# Shaping a minibinder against a bacterial MIP18 family-like protein

A phenylalanine wedged in sequence between a glutamate and a glycine marks one loop of the target, a bacterial MIP18 family-like domain-containing protein. Nearby loops and short helices add prolines, leucines and two tryptophans to the site.

Target sequence: MNTAVDSDLIWRTLGTIPDPEFGLSIVDLGLVYSVETNGHDIGVTMTFTSPGCPAGGMILEGTRTALAALPGAQEVRVEVVWEPPWTPERLTPEGRAHLGWQEPPPAE

Starting binder, a helical design of 66 residues: SYSEEKMRRFRKRLKKVLRAAESGEEGLEELKREVSSIKAEDEFDRHMKSRLEKFLDYFERRLKRR

Predicted structure:
Amino acid sequence: MNTAVDSDLIWRTLGTIPDPEFGLSIVDLGLVYSVETNGHDIGVTMTFTSPGCPAGGMILEGTRTALAALPGAQEVRVEVVWEPPWTPERLTPEGRAHLGWQEPPPAE
Amino acid sequence: SYSEEKMRRFRKRLKKVLRAAESGEEGLEELKREVSSIKAEDEFDRHMKSRLEKFLDYFERRLKRR
Repeated sequence: MNTAVDSDLIWRTLGTIPDPEFGLSIVDLGLVYSVETNGHDIGVTMTFTSPGCPAGGMILEGTRTALAALPGAQEVRVEVVWEPPWTPERLTPEGRAHLGWQEPPPAE
Repeated sequence: SYSEEKMRRFRKRLKKVLRAAESGEEGLEELKREVSSIKAEDEFDRHMKSRLEKFLDYFERRLKRR
């Protein structure tokens, strides 16, 4: 019996897709801007750290393939956007820790 | 293009950028000059250089806004 695709499962799946240059998932790198579901259809809006990423096609294909394999998934659309542009601010706390990045305390 | 050596080199330089950001403006300016002088031999090098410059630009702007 096919059920609608679980949004939490979609996010967990996206968290397994690496950007090979950083060694981080596309979620921890902050590349996934939004995820939408409509029953069996999945829409992902994402970006890359800069235009012309050599790994871009592989990341998109890996994302589409992994989401298409989820229980209940039928149509999967992955859209790449460039607005708003990605900045290092979008890294998650886990992503920053993995890179060894520690932010200084806020200025007073 | 995605050899272990190239990725290790990128991550090593990224760590230098992050440490320079912690040390303030003087460290960032020196590292900006170092990154600017990288000879880009292929698309990976050009992309790596661009990503490092994006981090440096971000940190420089944060320091000047405080």

All structures and changes in binding here came from computation, not experiment. Each variant was made from the working design, meaning the best so far, and compared with it. Mutations always refer to the binder. The starting design had no reliable pose on the target.

## 1. H47→W and R62→N

This variant's predicted affinity sank below that of the starting design. Both mutations lay in helix 3, but neither design settled into a credible pose, so contacts could not explain the loss.

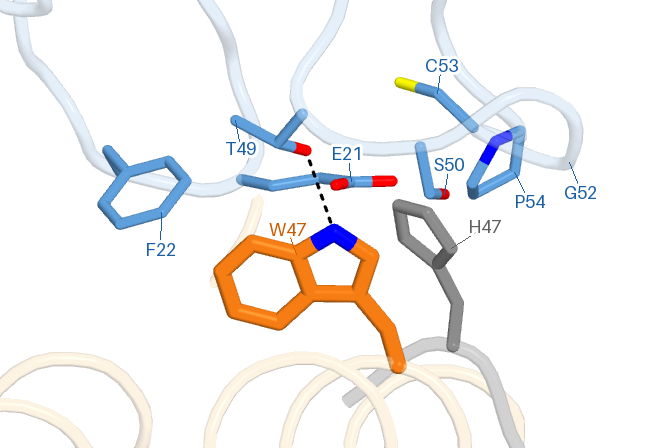
H47→W near target E21, F22 and P54, with the old side chain gray, the new one orange and target residues blue. In every panel, a dashed line is a polar contact in that particular model; the text follows the consensus of the predictions, so the two can differ.

## 2. Y2→F and M7→A

The pair was a predicted gain for binding and entered the working design. A pose emerged in which A7, in helix 1, packed against target E21, while F2, in the N-terminal loop, made no lasting contact. The small alanine may have allowed a closer approach, though neither mutation was tested alone.

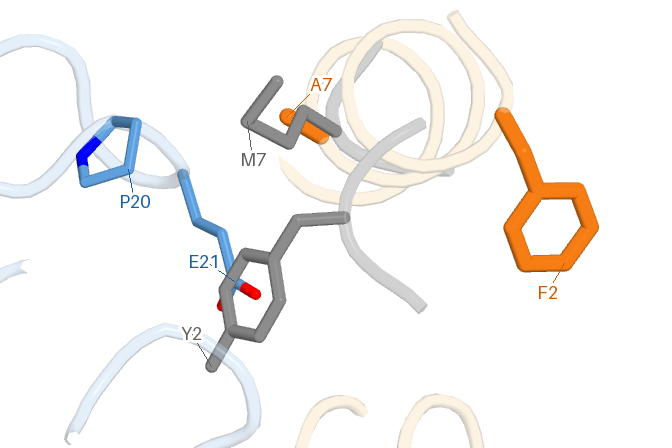
Y2→F and M7→A beside target P20 and E21, with the old binder laid onto the new pose.

## 3. E43→R, R51→V and F55→Y

Computed affinity came out far lower than the working design's, and the pose became unreliable. In helix 3, E43 had only grazed the target, but R51 had formed a salt bridge with target E21, and F55 had nestled among target F22, W86, P88 and L91. A hydroxyl may suit that nonpolar patch poorly, but both charge changes were also suspects.

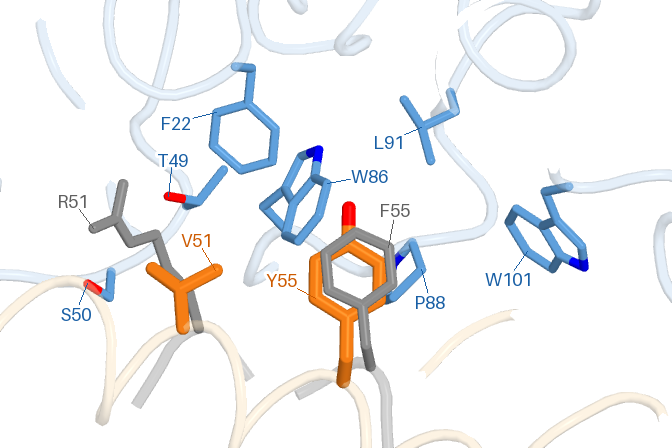
F55→Y and R51→V with target F22, T49, W86, P88 and L91.

## 4. F44→K, K54→Q and F55→L

These helix 3 mutations were predicted to leave the binder less able to bind. K44 lost the phenylalanine's packing on target E21 and P54. Q54 merely brushed target S50, giving up the lysine's hydrogen bond to the target W86 backbone. L55 kept target W86 and P88 but no longer reached F22 or L91. Any of these losses could have contributed.

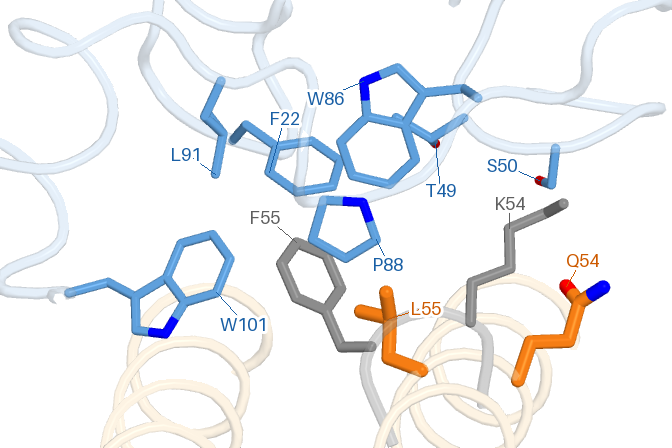
F55→L and K54→Q with target F22, S50, W86, P88 and L91.

## 5. K15→I and F55→L

Modelled affinity fell far below the working design's, and no dependable pose remained. K15, in helix 1, had made no stable contact, which made the loss of the F55 ring the likelier cause. The drop was larger than in variant 4, however, so the accompanying mutations evidently mattered too.

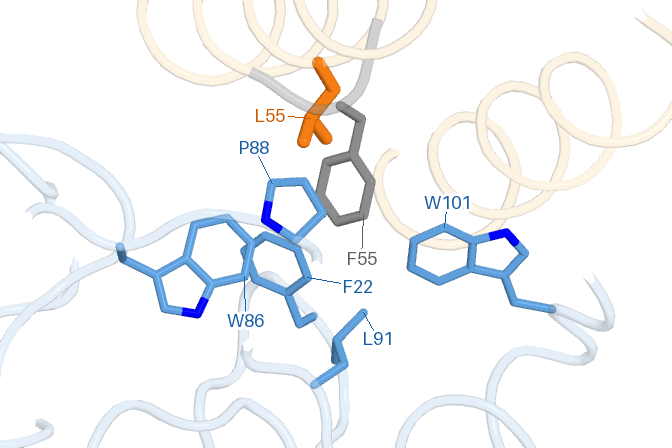
F55→L among target F22, W86, P88 and L91.

## 6. L18→I and E22→N

This helix 1 pair was a computed gain and was carried forward. I18 packed on target L99 and W101, as the leucine had. Where E22 had scarcely touched the target, N22 hydrogen-bonded to the backbone of target G100 and Q102. An amide can donate hydrogen bonds as well as accept them, which plausibly suited this loop, although I18 may have shared the credit.

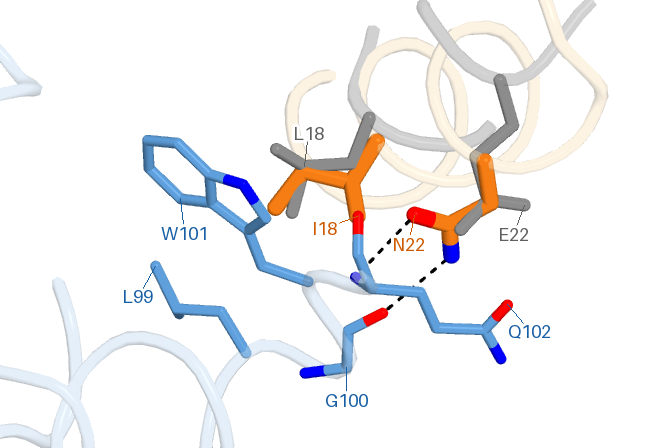
L18→I and E22→N against target L99, G100, W101 and Q102.

## 7. M48→H, K54→M and R66→Q

Predicted affinity was higher, and all three mutations joined the working design. In helix 3, H48 hydrogen-bonded to target E21, where the methionine had made no steady contact. M54 gave up the lysine's backbone hydrogen bonds but kept its packing on target W86 and P88, a surface that may prefer an uncharged chain. The C-terminal residue stayed clear of the target. The individual contributions were not separated.

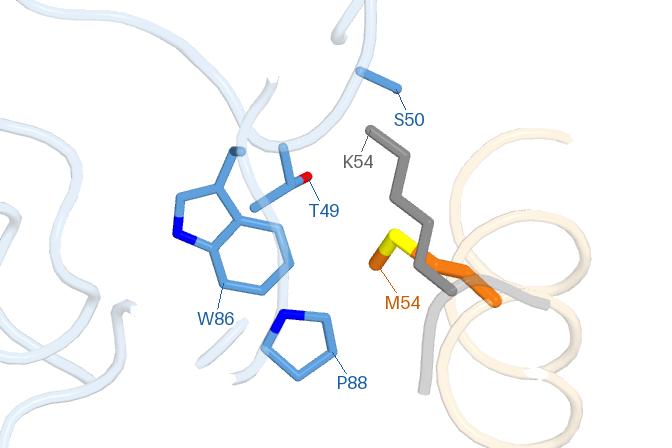
K54→M beside target T49, S50, W86 and P88.

## 8. E30→A, R51→V and Y58→V

The variant was expected to bind about as well as the working design, and was not kept. Position 30, in helix 2, lay outside the interface. V51 retained only target F22, while binder H47 picked up target T49 and S50, perhaps compensating. V58, in helix 3, lost the hydrogen bond to target E89 but still packed on P88, E89 and W101. Neither large side chain seemed indispensable here.

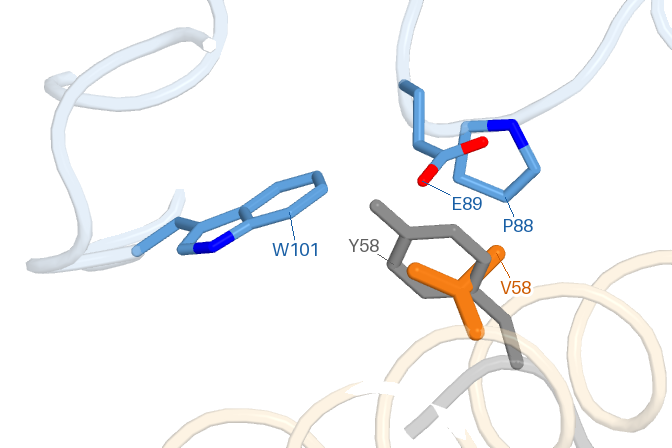
Y58→V with target P88, E89 and W101.

## 9. Y58→V and F59→A

Predicted affinity dropped below the working design's. V58 again kept its packing without the hydrogen bond. F59, in helix 3, had rested on target W101, which alanine hardly reached. Since Y58→V had been tolerated in variant 8, albeit with other partners, the missing F59 ring was the more probable cause.

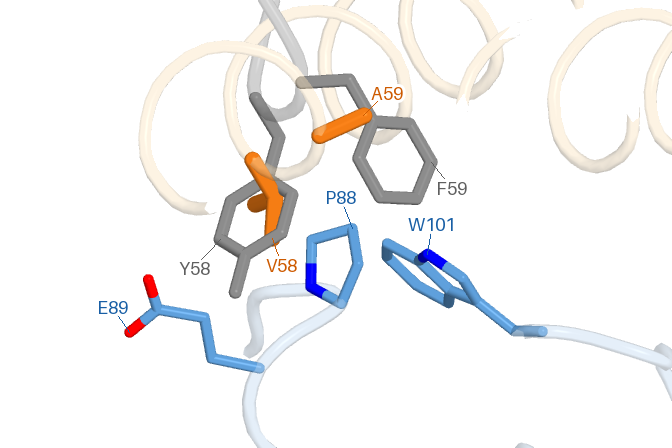
Y58→V and F59→A near target P88, E89 and W101.

## 10. F10→R, R51→M and Y58→F

Together these were a modelled loss for binding. R10, in helix 1, gained a salt bridge with target E21 but lost the phenylalanine's packing on target F22. M51 and F58 shed hydrogen bonds to target T49 and E89, respectively. Variant 8 had survived similar losses, suggesting that a charge pair was a poor substitute for the F10 ring.

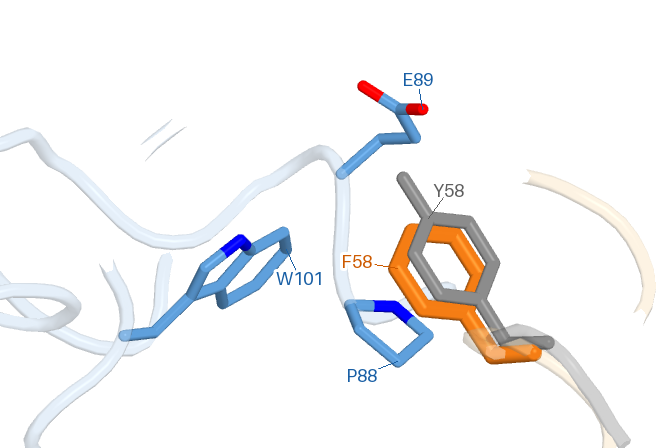
Y58→F with target P88, E89 and W101.

## 11. S36→E, F44→Q and S50→H

Computed affinity was lower. Position 36, in helix 2, stayed off the target, and H50, in helix 3, only skimmed it. Q44 kept target P54 but exchanged packing on target E21 for a hydrogen bond, while binder R51 lost its hold on target T49. As in variant 4, a polar chain seemed to serve less well than F44.

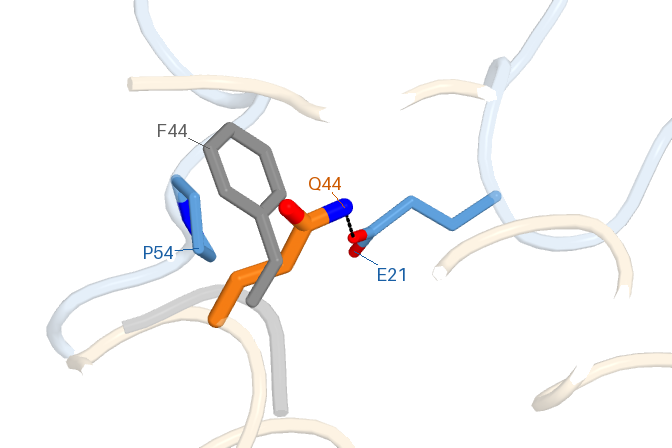
F44→Q beside target E21 and P54.

## 12. A7→V, R11→K and F55→L

This set was predicted to leave the binder far less able to bind. V7 and K11, in helix 1, both packed on target E21, but the lysine lacked the arginine's hydrogen bonds to the backbone of target P20 and E21. L55 again fell short of target F22 and L91. Both R11 and F55 had touched target F22, so losing them together may have compounded the damage.

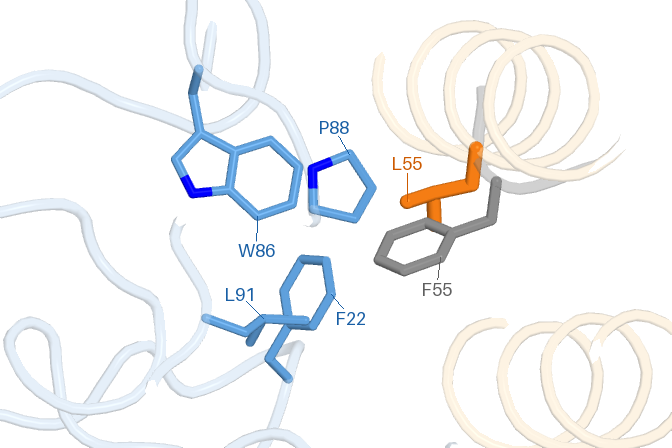
F55→L with target F22, W86, P88 and L91.

## 13. F59→A and K64→R

Modelled affinity slipped below the working design's. Position 64, in helix 3, made no steady contact with either side chain. A59 still touched target W101, but a methyl group covers much less surface than a ring, and binder L14 and K15 lost target L99. With variant 9, this pointed to a real role for F59.

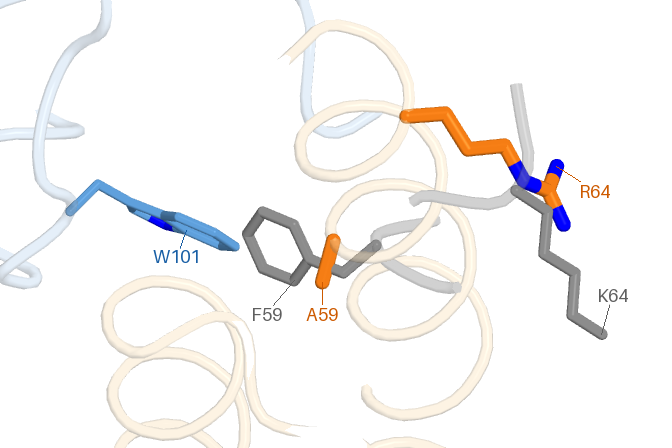
F59→A and K64→R, with target W101.

## 14. F2→A and F55→I

The pair was a large predicted loss. In the working design F2 had come to pack on target P20 and E21, and alanine lost both. I55 held target F22 and P88 but not W86 or L91. Like leucine, it apparently could not span the whole patch, though the two mutations could not be disentangled.

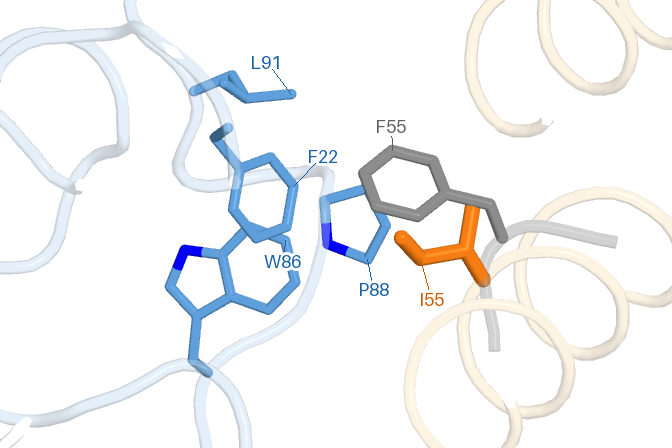
F55→I among target F22, W86, P88 and L91.

## 15. L14→Y and H47→V

Computed affinity was far lower. L14, in helix 1, had bridged target F22 and L99, whereas tyrosine touched only F22. V47 shifted from target C53 and P54 to G52, and binder F44 lost target E21. A bulkier residue in one helix and a shorter one in the other may have unseated the binder.

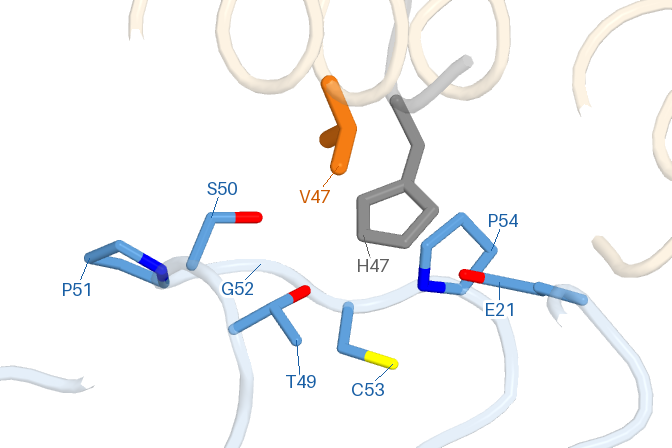
H47→V near target G52, C53 and P54.

## 16. F2→Y and K15→R

These mutations were predicted to leave binding about unchanged, and were not adopted. Y2 kept the packing on target P20 and E21 and added a hydrogen bond to the P20 backbone, with no evident benefit. R15 lay against target L99, as the lysine had. Both positions seemed to accept a close chemical relative.

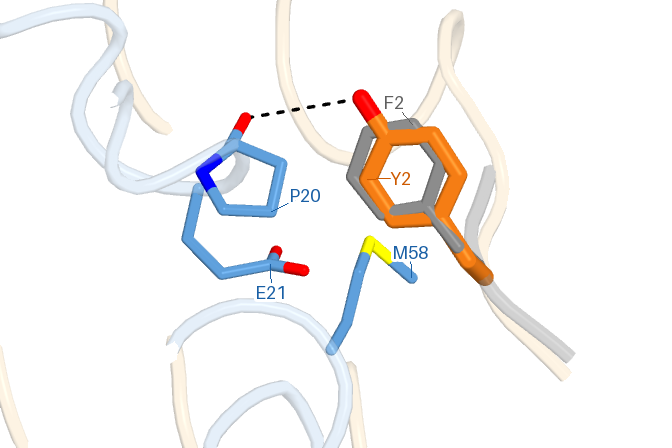
F2→Y with target P20, E21 and M58.

## 17. K15→H and R51→Y

Predicted affinity fell below the working design's. H15 kept its packing on target L99 and added a hydrogen bond to its backbone. Y51 packed on target F22 and T49 and hydrogen-bonded to T49 and S50. These contacts did not explain the loss, although both mutations removed a positive charge facing an acidic target.

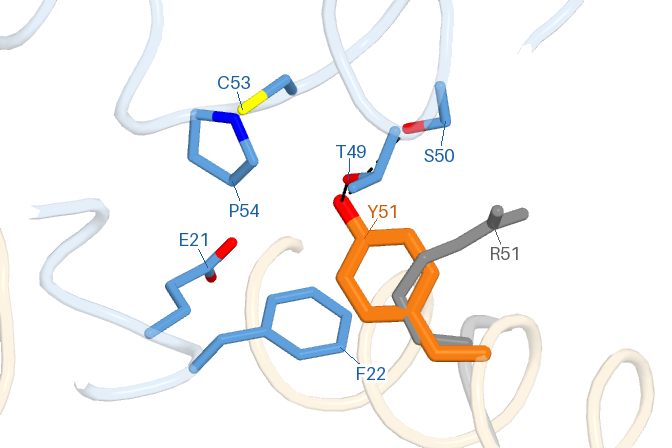
R51→Y with target E21, F22, T49 and S50.

## 18. I18→Y, N22→Q and F44→H

The trio was a large computed loss. Y18 kept target W101 and reached the Q102 backbone, but let go of L99. Q22, one methylene longer than asparagine, lost the hydrogen bonds to target G100 and Q102. H44 held target P54 but not E21. Both ends of the interface were disturbed, so no single mutation could be blamed.

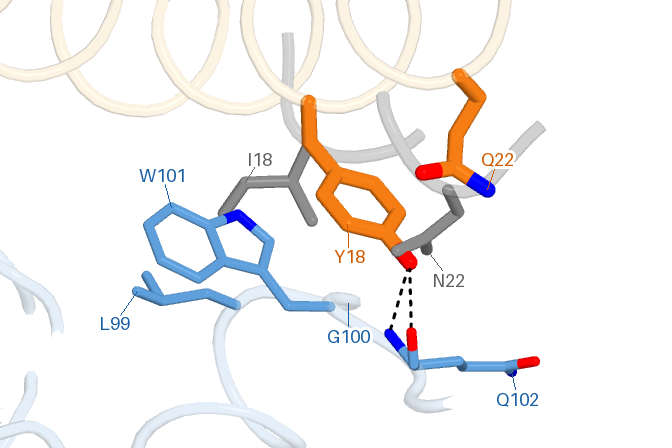
I18→Y and N22→Q against target L99, G100, W101 and Q102.

## The final design

The best design overall was variant 7, carrying Y2→F, M7→A, L18→I, E22→N, M48→H, K54→M and R66→Q. It was predicted to bind far better than the start, with a confidently modelled interface formed mainly by helices 1 and 3.

Final sequence: SFSEEKARRFRKRLKKVIRAANSGEEGLEELKREVSSIKAEDEFDRHHKSRLEMFLDYFERRLKRQ

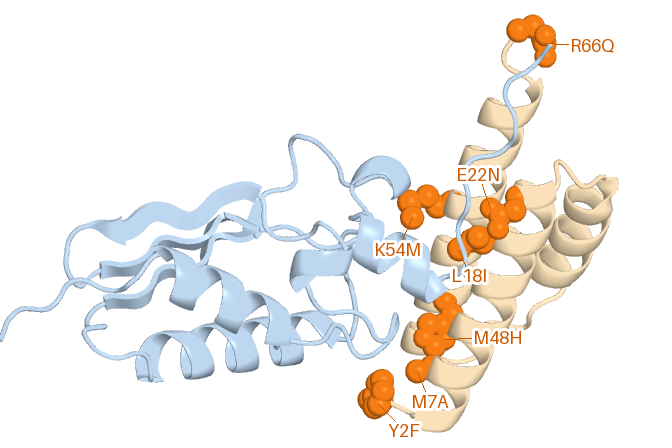
The final complex, with the target pale blue, the binder pale orange and side chains that differ from the start as orange spheres.

## What this target wants from a binder

Mutations always came in groups, so the preferences at single positions were inferences. The predictions most consistently favored phenylalanine at binder position 55, spanning target F22, W86, P88 and L91. They also favored F10 on target E21 and F22, F44 on target E21 and P54, and F59 on target W101. Aliphatic side chains suited the neighboring surfaces, with L14 and I18 on target L99, and M54 on target W86 and P88.

The favored polar residues were R11 for the backbone of target P20 and E21, N22 for the backbone of target G100 and Q102, H48 for target E21, and H47 beside target C53 and P54. There was more latitude at binder position 2 (phenylalanine or tyrosine) and position 15 (lysine or arginine), and valines at 51 and 58 were tolerated together in one variant.

The predictions argued against replacing the interface phenylalanines with smaller or polar residues, and against tyrosine at binder positions 14 or 18. An added hydrogen bond or salt bridge did not rescue the variants that gave up that nonpolar packing.